# Nanobody Meets Cupin Domain: A Worked Interface

The target is the (S)-ureidoglycine aminohydrolase cupin domain-containing protein from Paraburkholderia atlantica, shown here as a sequence that may be only one of its domains.

Target sequence: MKVQQIKQSIALQGLEDWSTAGLARTPEIRVSEPGIYRRSVRQSEVMHFLSGRGRFTPDGEDAIHFTGGDTLFFEAHTEGTWEVEETMRKVYVIF

Starting nanobody (numbered sequentially, not by an antibody scheme): QVQLQESGGGLVQPGGSLRLSCAASGTISKLNDMGWYRQAPGKERELVASINRNGSKEYAESVEGRFTISRDNVKNTLYLQMNSLKPEDTAMYYCRDQRTNSWGQGTQVTVSS

Here is the predicted structure of the unmutated complex.
Amino acid sequence: MKVQQIKQSIALQGLEDWSTAGLARTPEIRVSEPGIYRRSVRQSEVMHFLSGRGRFTPDGEDAIHFTGGDTLFFEAHTEGTWEVEETMRKVYVIF
Amino acid sequence: QVQLQESGGGLVQPGGSLRLSCAASGTISKLNDMGWYRQAPGKERELVASINRNGSKEYAESVEGRFTISRDNVKNTLYLQMNSLKPEDTAMYYCRDQRTNSWGQGTQVTVSS
């Protein structure tokens, strides 16, 4: 299993559209508009969705549906397809 | 803070190739989260390809297998190799630093028979 959905026990809630008003570190946020995207993962990642909706289908596996609040773990060398239905805003951590 | 300048666009026949470059300058020392976007007349700007800090890549399905994103952090330059170009690839192409939400001014790619 190359991609796992990590249930909500990870406390990444509260990451929003931060202003960097000069006082706090800004988390890295990626924004992807609706569409179909091929993804090639080089190193393992934990990805937390701040908002959005869609699915990720690892090659040869069943689709994993996501919405805001969900967290996905990607193994290194995962290949798959994003199908983004609503603009996704996400933050990630690389291992 | 980051200044981005694209180059390498032009007129090319269907089936041809172009290599776009995006030179970064200013205070940035690395190209960690970068993307190429394109906008055709009358359409919204769309993501074409992206590369993140660890080298993971994403491509719009319409360009997968034909376009390759890469970067050279010594030269602070992002690249887009575009092969097997089609008329539907005609657009203004922009490079973007996704972390700072900085955009270049764009370079025109026109694919015409």

Every structure and binding outcome below is a computer prediction; nothing has been measured in the laboratory.

## Along CDR2

Q: Step 1 is the mutation Lys57Ile, in CDR2. In the starting design, the baseline for now, the backbone of Lys57 hydrogen-bonds with the backbone of the target's Ser40, and its side chain has no recorded partner. Is the Lys57Ile variant a stronger predicted binder?

A: Yes, it is predicted to be stronger. Ile57 keeps the backbone bond to Ser40, while Asp33 of the binder loses a hydrogen bond to the target's Tyr92. The contacts don't show where the gain comes from; perhaps it helps to remove a charge that had no partner. Ile57 joins the baseline.

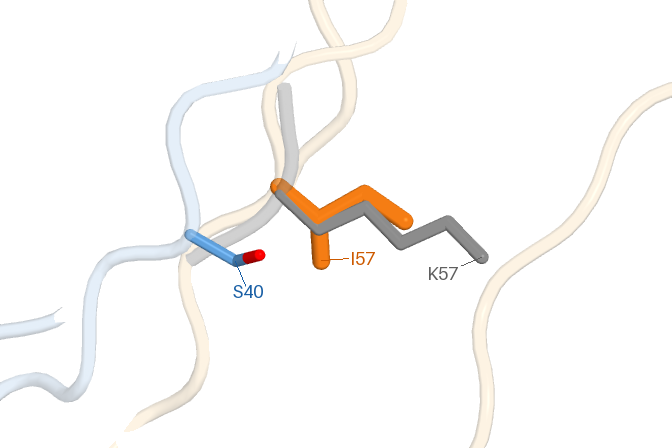
Close-up of Lys57Ile, with the old side chain in gray, the new one in orange and the target's Ser40 in blue. In every panel, a dashed line is a polar contact in that particular model; some don't hold up in repeat predictions, and the text doesn't count them.

Q: Step 2 is Ser56Asn, next door in CDR2. Ser56 hydrogen-bonds to the backbone of the target's Arg42 and to Glu45. For predicted binding to the target, is the Ser56Asn variant an upgrade or a downgrade?

A: Neither; the prediction calls it a sideways move. Asn56 keeps both bonds, adds one to the backbone of Gln43, and rests against Val41. Both residues are small, polar and able to hydrogen-bond, which may be why the swap changes so little. The baseline keeps Ser56.

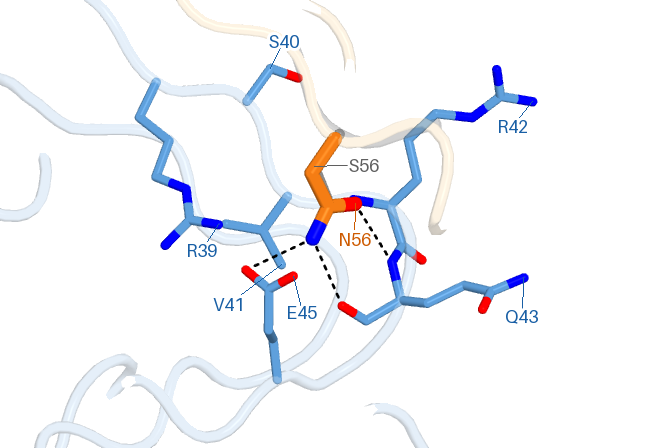
Close-up of Ser56Asn, with target residues including Val41, Arg42, Gln43 and Glu45.

Q: Step 3 combines three CDR2 mutations: Ile51Leu, Arg53Thr and Ser56Pro. Ile51 makes only slight contact with the target's Arg30. Arg53 lies against Glu28 and forms a salt bridge with it. Ser56 holds the backbone of Arg42 and the side chain of Glu45. Say we engineer all three into the binder. Is the predicted result a gain, a loss, or no real change in binding?

A: A loss, and a large one by prediction. The model can't place this variant reliably, so there are no new contacts to read. Thr53 has no charge to offer Glu28, and Pro56 has no side-chain hydrogen bond to give, so either could contribute. The trio was tested only together, and the baseline stays put.

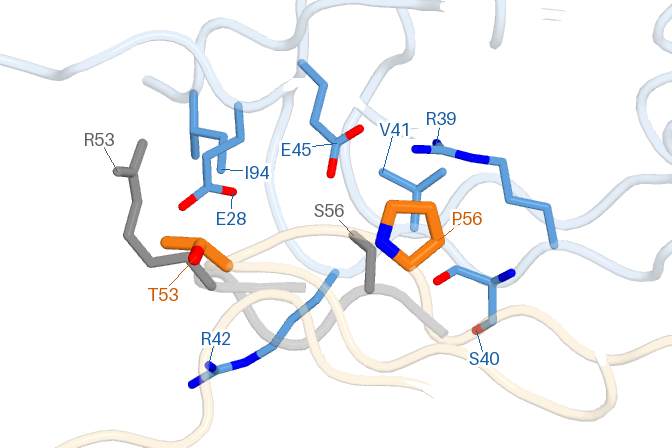
Close-up of Ser56Pro and Arg53Thr, laid onto the earlier design's pose, with target residues including Glu28, Arg42 and Glu45.

Q: Step 4 also combines three mutations: Ser56Asn and Ile57Leu in CDR2, and Asn101Asp in CDR3. Ser56 bonds to the backbone of Arg42 and to Glu45, Ile57 pairs with Ser40 through its backbone, and Asn101 has no steady contact with the target. Is this triple variant a stronger predicted binder?

A: Yes, stronger by prediction. Asn56 makes the same contacts as in step 2. Leu57 keeps the backbone bond and now also rests against Ser40, Asp101 still touches nothing steadily, and Asn54 loses its packing against Ile94. Ser56Asn alone was neutral on this same baseline, so the gain probably needs Leu57, Asp101 or the combination; the data can't say which. All three mutations enter the baseline.

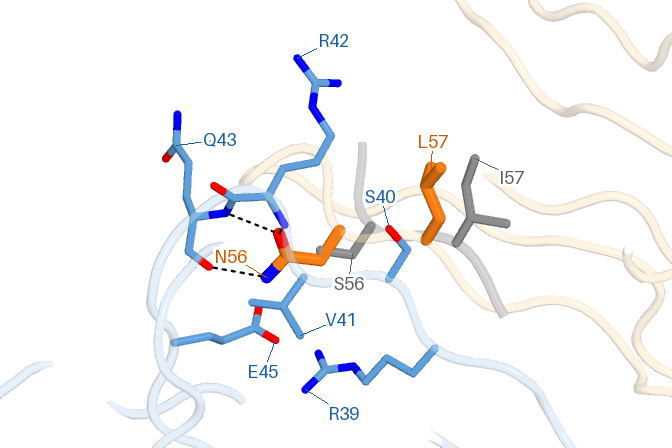
Close-up of Ser56Asn and Ile57Leu, with target residues including Ser40, Val41, Gln43 and Glu45.

Q: Step 5 brings Arg53Phe and Asn56Ile in CDR2 together with Gln98Leu in CDR3. Arg53 forms a salt bridge with the target's Glu28 but sits near the like-charged Arg30. Asn56 bonds to the backbone of Arg42 and Gln43 and to Glu45, and lies against Val41. Gln98 lies against Arg30. For predicted binding to the target, is this variant an upgrade or a downgrade?

A: A downgrade, and a severe one in the model, which finds no dependable way to dock it. All three replacements are hydrophobic, so the likely cost is lost charge pairing and hydrogen bonding among polar target residues. No single mutation can be blamed. The baseline is unchanged.

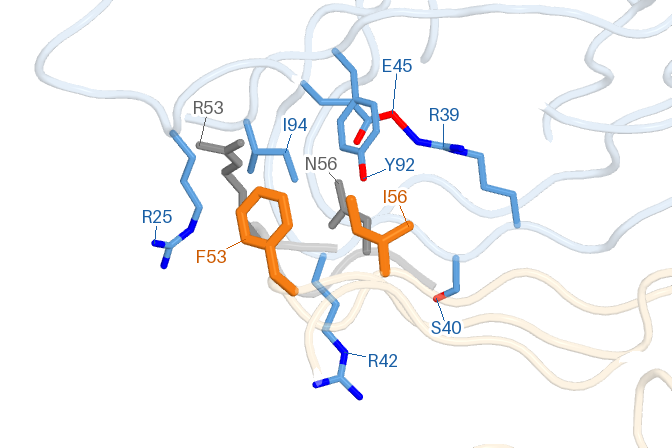
Close-up of Asn56Ile and Arg53Phe, with target residues including Arg42, Glu45, Tyr92 and Ile94.

## CDR1 and CDR3

Q: Step 6 is Asp33Leu, in CDR1. Asp33 lies against the target's Arg30 and forms a salt bridge with it, though the like-charged Glu28 is close by. Say we engineer Asp33Leu into the binder. Is the predicted result a gain, a loss, or no real change in binding?

A: A loss, by a plain margin in the prediction. Leu33 still rests against Arg30, and Ser50 of the binder picks up a hydrogen bond to that same arginine. That doesn't seem to make up for the missing negative charge opposite Arg30. Asp33 stays in the baseline.

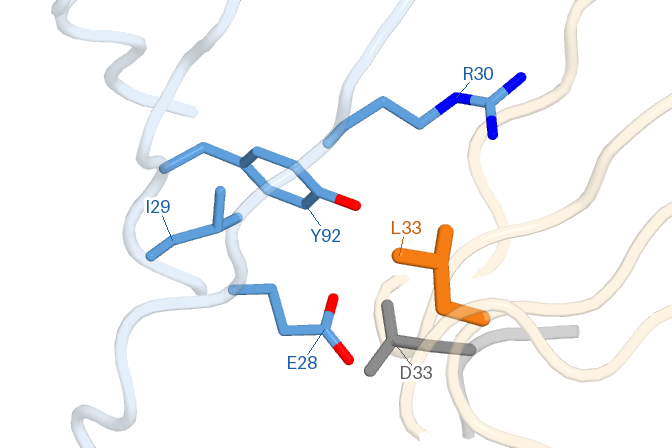
Close-up of Asp33Leu, with target residues including Glu28, Arg30 and Tyr92.

Q: Step 7 is Arg99Glu, in CDR3. Arg99 lies against the target's Glu28 and forms a salt bridge with it. Is the Arg99Glu variant a stronger predicted binder?

A: No, it is expected to bind about as well. Glu99 still lies against Glu28, but now as a like charge. On charge alone a loss would be expected, so the contacts don't explain this result; perhaps this salt bridge contributes little. The baseline keeps Arg99.

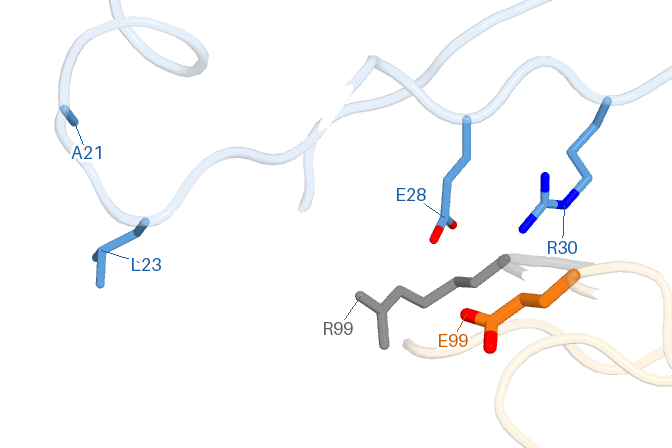
Close-up of Arg99Glu, with target residues including Glu28 and Arg30.

## The Middle and Far End of CDR2

Q: Step 8 is Tyr59Asp, at the far end of CDR2. The backbone of Tyr59 pairs with the backbone of the target's Arg38. For predicted binding to the target, is the Tyr59Asp variant an upgrade or a downgrade?

A: Neither; it is predicted to be a sideways move, though the pose shifts. Asp59 forms a salt bridge with Arg42 in place of the backbone bond, and Asp33 gains a hydrogen bond to Tyr92. In exchange, Asn54 loses its bond to Glu45, Glu58 its salt bridge with Lys90, and Glu64 its packing on Arg38. Gains and losses may roughly cancel. Tyr59 remains in the baseline.

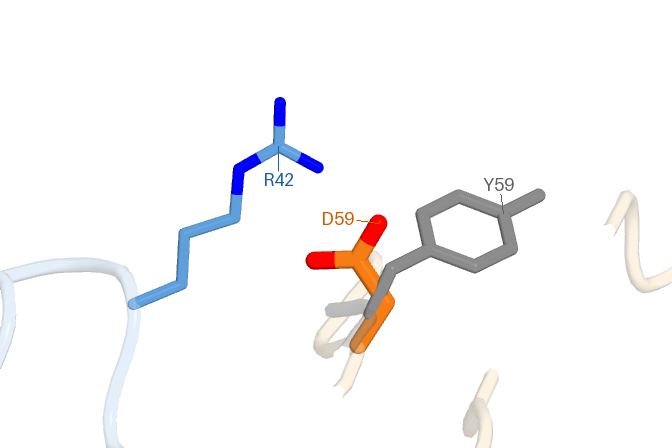
Close-up of Tyr59Asp, with the old binder laid onto the new pose and the target's Arg42 drawn.

Q: Step 9 joins three CDR2 mutations: Asn52Tyr, Gly55Glu and Glu58Tyr. Asn52 hydrogen-bonds to the target's Glu45 and Tyr92 and lies against Tyr92. Gly55 only grazes Arg42. Glu58 lies against Arg39, forms salt bridges with Arg39 and Lys90, and hydrogen-bonds to Trp82. Say we engineer all three into the binder. Is the predicted result a gain, a loss, or no real change in binding?

A: A loss, and a heavy one in the prediction, with no reliable docked structure to examine. Tyr58 has no negative charge for Arg39 and Lys90, which may be a large part of it, but this step can't separate the three. The baseline stands.

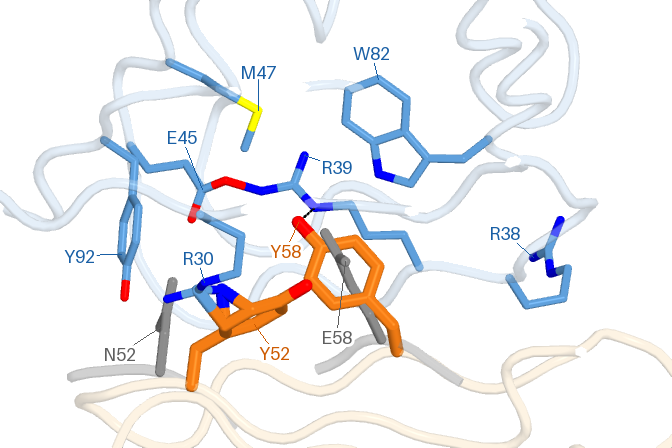
Close-up of Glu58Tyr and Asn52Tyr, with target residues including Arg39, Glu45, Trp82 and Tyr92.

Q: Step 10 is Tyr59Phe. Tyr59 again contributes its backbone bond to the target's Arg38, and its side chain has no recorded contact. Is the Tyr59Phe variant a stronger predicted binder?

A: No, it is predicted to bind about as well. Phe59 keeps the backbone bond, Asn54 now rests against Gln43, and Glu64 forms a salt bridge with Arg38. The hydroxyl that was removed had no recorded partner on the target, so losing it plausibly costs little. The baseline keeps Tyr59.

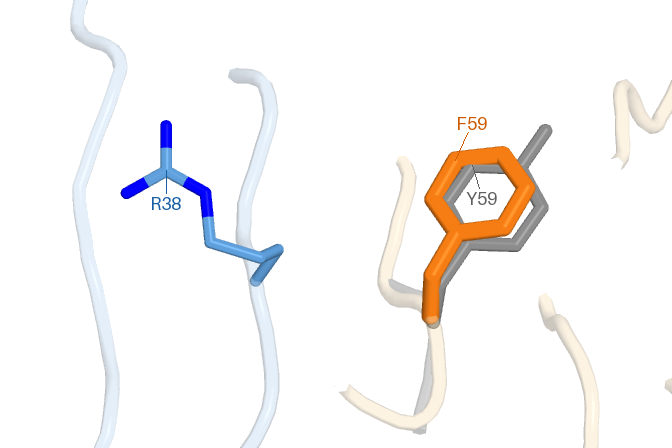
Close-up of Tyr59Phe, with the target's Arg38.

Q: Step 11 is Asn54Gly, in the middle of CDR2. Asn54 hydrogen-bonds to the target's Glu45. For predicted binding to the target, is the Asn54Gly variant an upgrade or a downgrade?

A: An upgrade, and a large one by prediction. Gly54 itself makes only slight contact with Arg42, Gln43 and Ile94. The neighbors change more: Arg53 gives up its salt bridge with Glu28, lies against Tyr92 and hydrogen-bonds to it through its backbone, while Asp33 also bonds to Tyr92. A smaller residue at 54 may leave room for this arrangement. Gly54 enters the baseline.

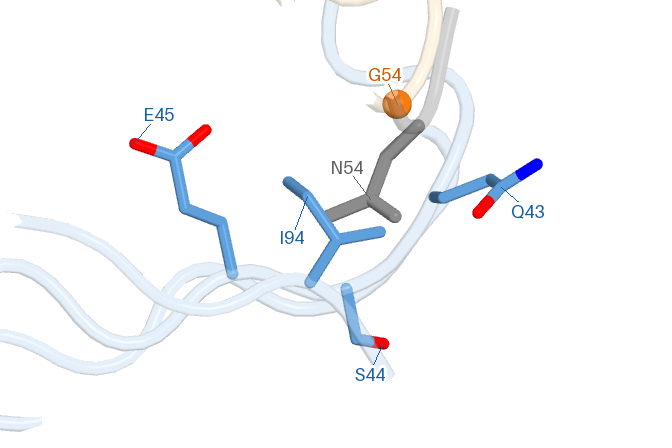
Close-up of Asn54Gly, with target residues including Gln43, Glu45 and Ile94.

Q: Step 12 is Gly54Tyr, at the same position. Gly54 makes only slight contact with the target's Arg42, Gln43 and Ile94. Say we engineer Gly54Tyr into the binder. Is the predicted result a gain, a loss, or no real change in binding?

A: A loss, and a large one in the model. Tyr54 does rest against Gln43 and Ile94, but Arg53 gives up both its backbone bond to Tyr92 and its packing there. It returns to its salt bridge with Glu28, near the like charges of Arg25 and Arg30, and Asn52 loses its bond to Glu45. The larger side chain probably displaces its neighbors. Gly54 stays.

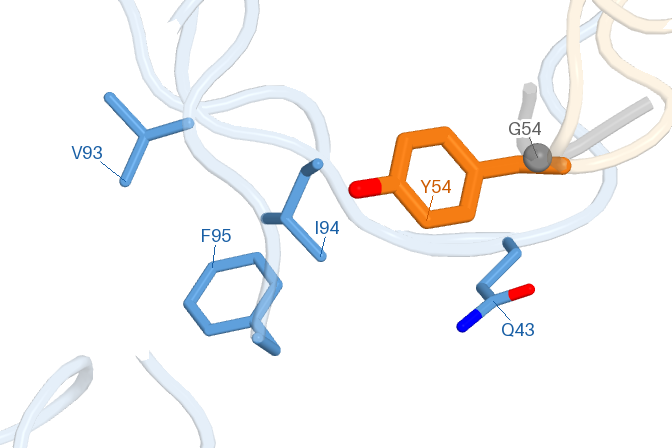
Close-up of Gly54Tyr, with target residues including Gln43 and Ile94.

## CDR3 Again, and the Turn of CDR2

Q: Step 13 is Arg99Lys, in CDR3. In the current baseline, Arg99 only brushes the target's Glu28. Is the Arg99Lys variant a stronger predicted binder?

A: No, it comes out about as strong in the prediction. Lys99 lies more fully against Glu28. Both side chains are positively charged, so a similar result is unsurprising. Arg99 stays in the baseline.

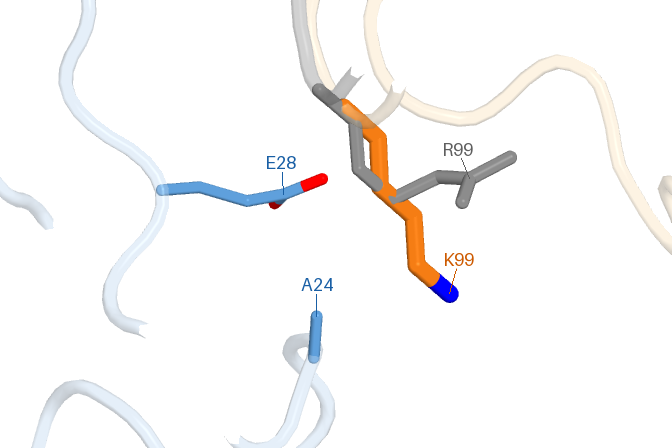
Close-up of Arg99Lys, with the target's Ala24 and Glu28.

Q: Step 14 is Tyr59Phe once more, now in a baseline that carries Gly54. Tyr59 still pairs with the target's Arg38 through its backbone. For predicted binding to the target, is the Tyr59Phe variant an upgrade or a downgrade?

A: Neither; the model again sees a sideways move. The backbone bond survives, Glu58 gains a salt bridge with Arg30, and Glu64 gains one with Arg38. These extra salt bridges bring no clear predicted benefit, and the contacts don't say why. Tyr59 remains.

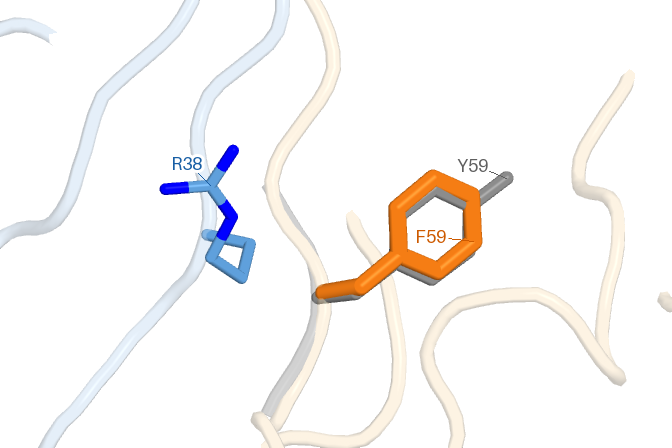
Close-up of Tyr59Phe in the later baseline, with the target's Arg38.

Q: Step 15 is Glu58Pro, in CDR2. Glu58 lies against the target's Arg39 and Trp82, forms salt bridges with Arg39 and Lys90, and hydrogen-bonds to Trp82. Say we engineer Glu58Pro into the binder. Is the predicted result a gain, a loss, or no real change in binding?

A: A loss, and a large one by prediction; the model no longer settles on a trustworthy pose. Here a single mutation is responsible. Proline's side chain offers neither a negative charge nor a hydrogen bond, which likely leaves Arg39, Lys90 and Trp82 unsatisfied. The baseline keeps Glu58.

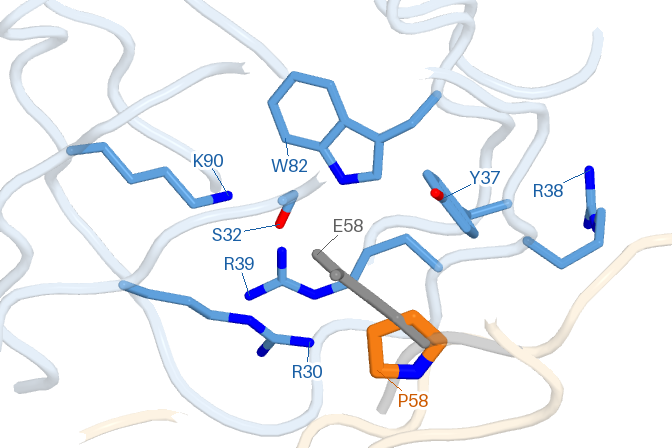
Close-up of Glu58Pro, with target residues including Arg39, Trp82 and Lys90.

Q: Step 16 is Gly54Phe. Gly54 has the same slight contacts with the target's Arg42, Gln43 and Ile94 as before. Is the Gly54Phe variant a stronger predicted binder?

A: No, it is predicted to be a weaker binder, by a plain margin. Phe54 lies against Gln43, Glu45 and Tyr92. Meanwhile Arg53 loses its backbone bond to Tyr92 and its packing there, returning to Glu28 and the nearby like charge of Arg30, and Asp33 loses its bond to Tyr92. Bulk at 54 again seems to cost more than its own contacts bring. Gly54 stays.

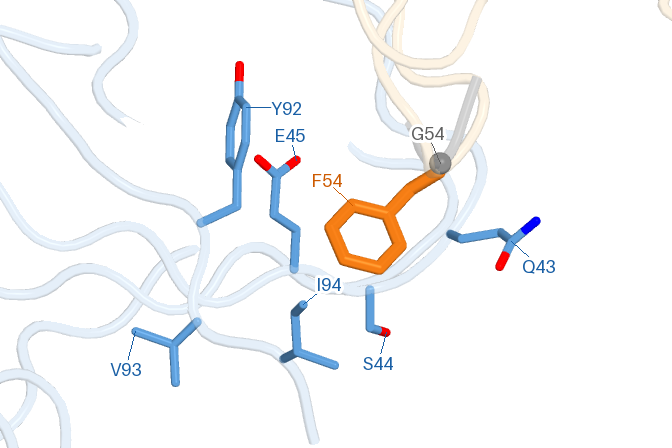
Close-up of Gly54Phe, with target residues including Gln43, Glu45, Tyr92 and Ile94.

## CDR1 and CDR2 Together

Q: Step 17 combines Asp33Val in CDR1 with Ser50Arg and Asn56Asp in CDR2. Asp33 forms a salt bridge with the target's Arg30, hydrogen-bonds to Tyr92 and lies against both, with the like-charged Glu28 nearby. Ser50 has no steady contact. Asn56 lies against Val41 and bonds to the backbone of Arg42 and Gln43 and to Glu45. For predicted binding to the target, is this variant an upgrade or a downgrade?

A: A downgrade, and a large one in the prediction, with no dependable pose to inspect. Val33 removes the charge that pairs with Arg30, and Asp56 would bring a negative charge toward Glu45; either may matter, but the three can't be separated. The baseline is unchanged.

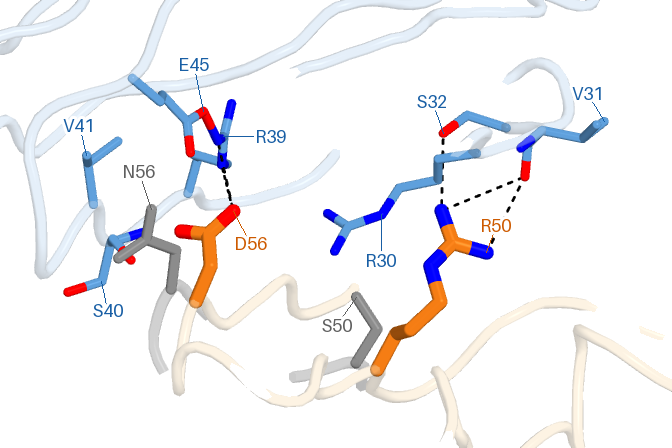
Close-up of Asn56Asp and Ser50Arg, with target residues including Arg30, Val41 and Glu45.

Q: Step 18 is Asn52Leu, in CDR2. Asn52 hydrogen-bonds to the target's Glu45 and lies against Tyr92. Say we engineer Asn52Leu into the binder. Is the predicted result a gain, a loss, or no real change in binding?

A: No real change, according to the prediction. Leu52 rests against Ile94, as Asn56 now does too, and Arg53 recovers its salt bridge and packing with Glu28. Against that, Arg53 loses its backbone bond to Tyr92, and Asp33 loses its salt bridge and packing with Arg30. New hydrophobic contact may offset the lost polar ones. Asn52 stays.

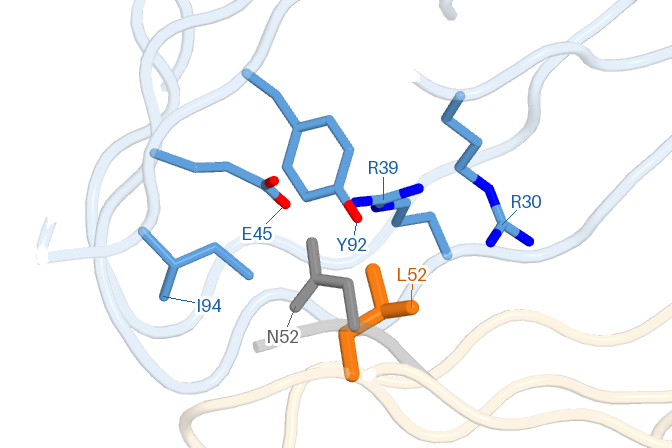
Close-up of Asn52Leu, with target residues including Glu45, Tyr92 and Ile94.

## The Design That Comes Out Ahead

The best design is the baseline set at step 11. It carries Asn54Gly, Ser56Asn, Lys57Leu and Asn101Asp, and is predicted to bind far better than the starting nanobody.

Final sequence: QVQLQESGGGLVQPGGSLRLSCAASGTISKLNDMGWYRQAPGKERELVASINRGGNLEYAESVEGRFTISRDNVKNTLYLQMNSLKPEDTAMYYCRDQRTDSWGQGTQVTVSS

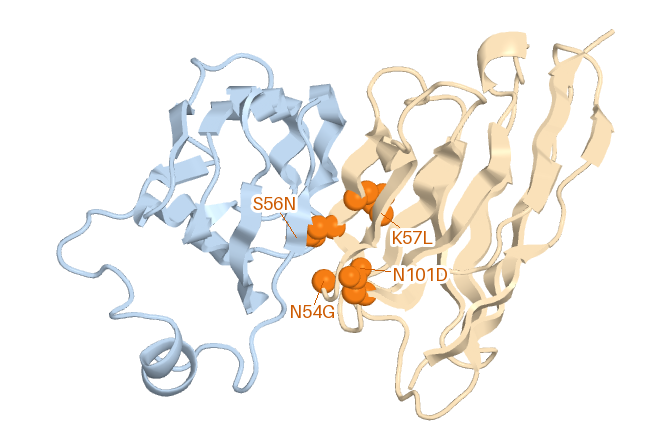
The whole final complex, with the target in pale blue, the binder in pale orange, and the side chains that differ from the start as orange spheres.

## What This Target Wants from a Binder

The predictions favor a CDR2 that meets a strongly charged surface with matching chemistry. Position 58 wants a negative charge: Glu58 answers Arg39 and Lys90 and bonds to Trp82, and proline there is enough to ruin the predicted complex. Position 33 also favors an acid, opposite Arg30, even with Glu28 close by; leucine alone weakens the prediction.

Position 54 wants to be small. Glycine is predicted to beat asparagine, phenylalanine and tyrosine, even though the aromatic residues make more contact of their own. Contacts made by one residue can cost its neighbors theirs, here Arg53 and its hold on Tyr92.

Position 57 favors an uncharged, greasy side chain over lysine. Isoleucine shows this alone; leucine's share is less certain because it arrived with other mutations. Position 56 suits a small polar residue, with serine and asparagine about equal. Proline, isoleucine and aspartate there appeared only in failing groups, so they are best treated with caution.

Other positions are forgiving. Position 59 accepts tyrosine, phenylalanine or aspartate, position 99 accepts either charge, and position 52 accepts asparagine or leucine. Arg53 looks useful, but its replacements were never tested alone. Leu47, Glu61 and Glu64 in the framework touch Tyr37, Ile36 and Arg38 and were never varied, so their importance remains open.

What to avoid, then, is bulk at 54, losing the acid at 58 or 33, and replacing several polar contact residues at once.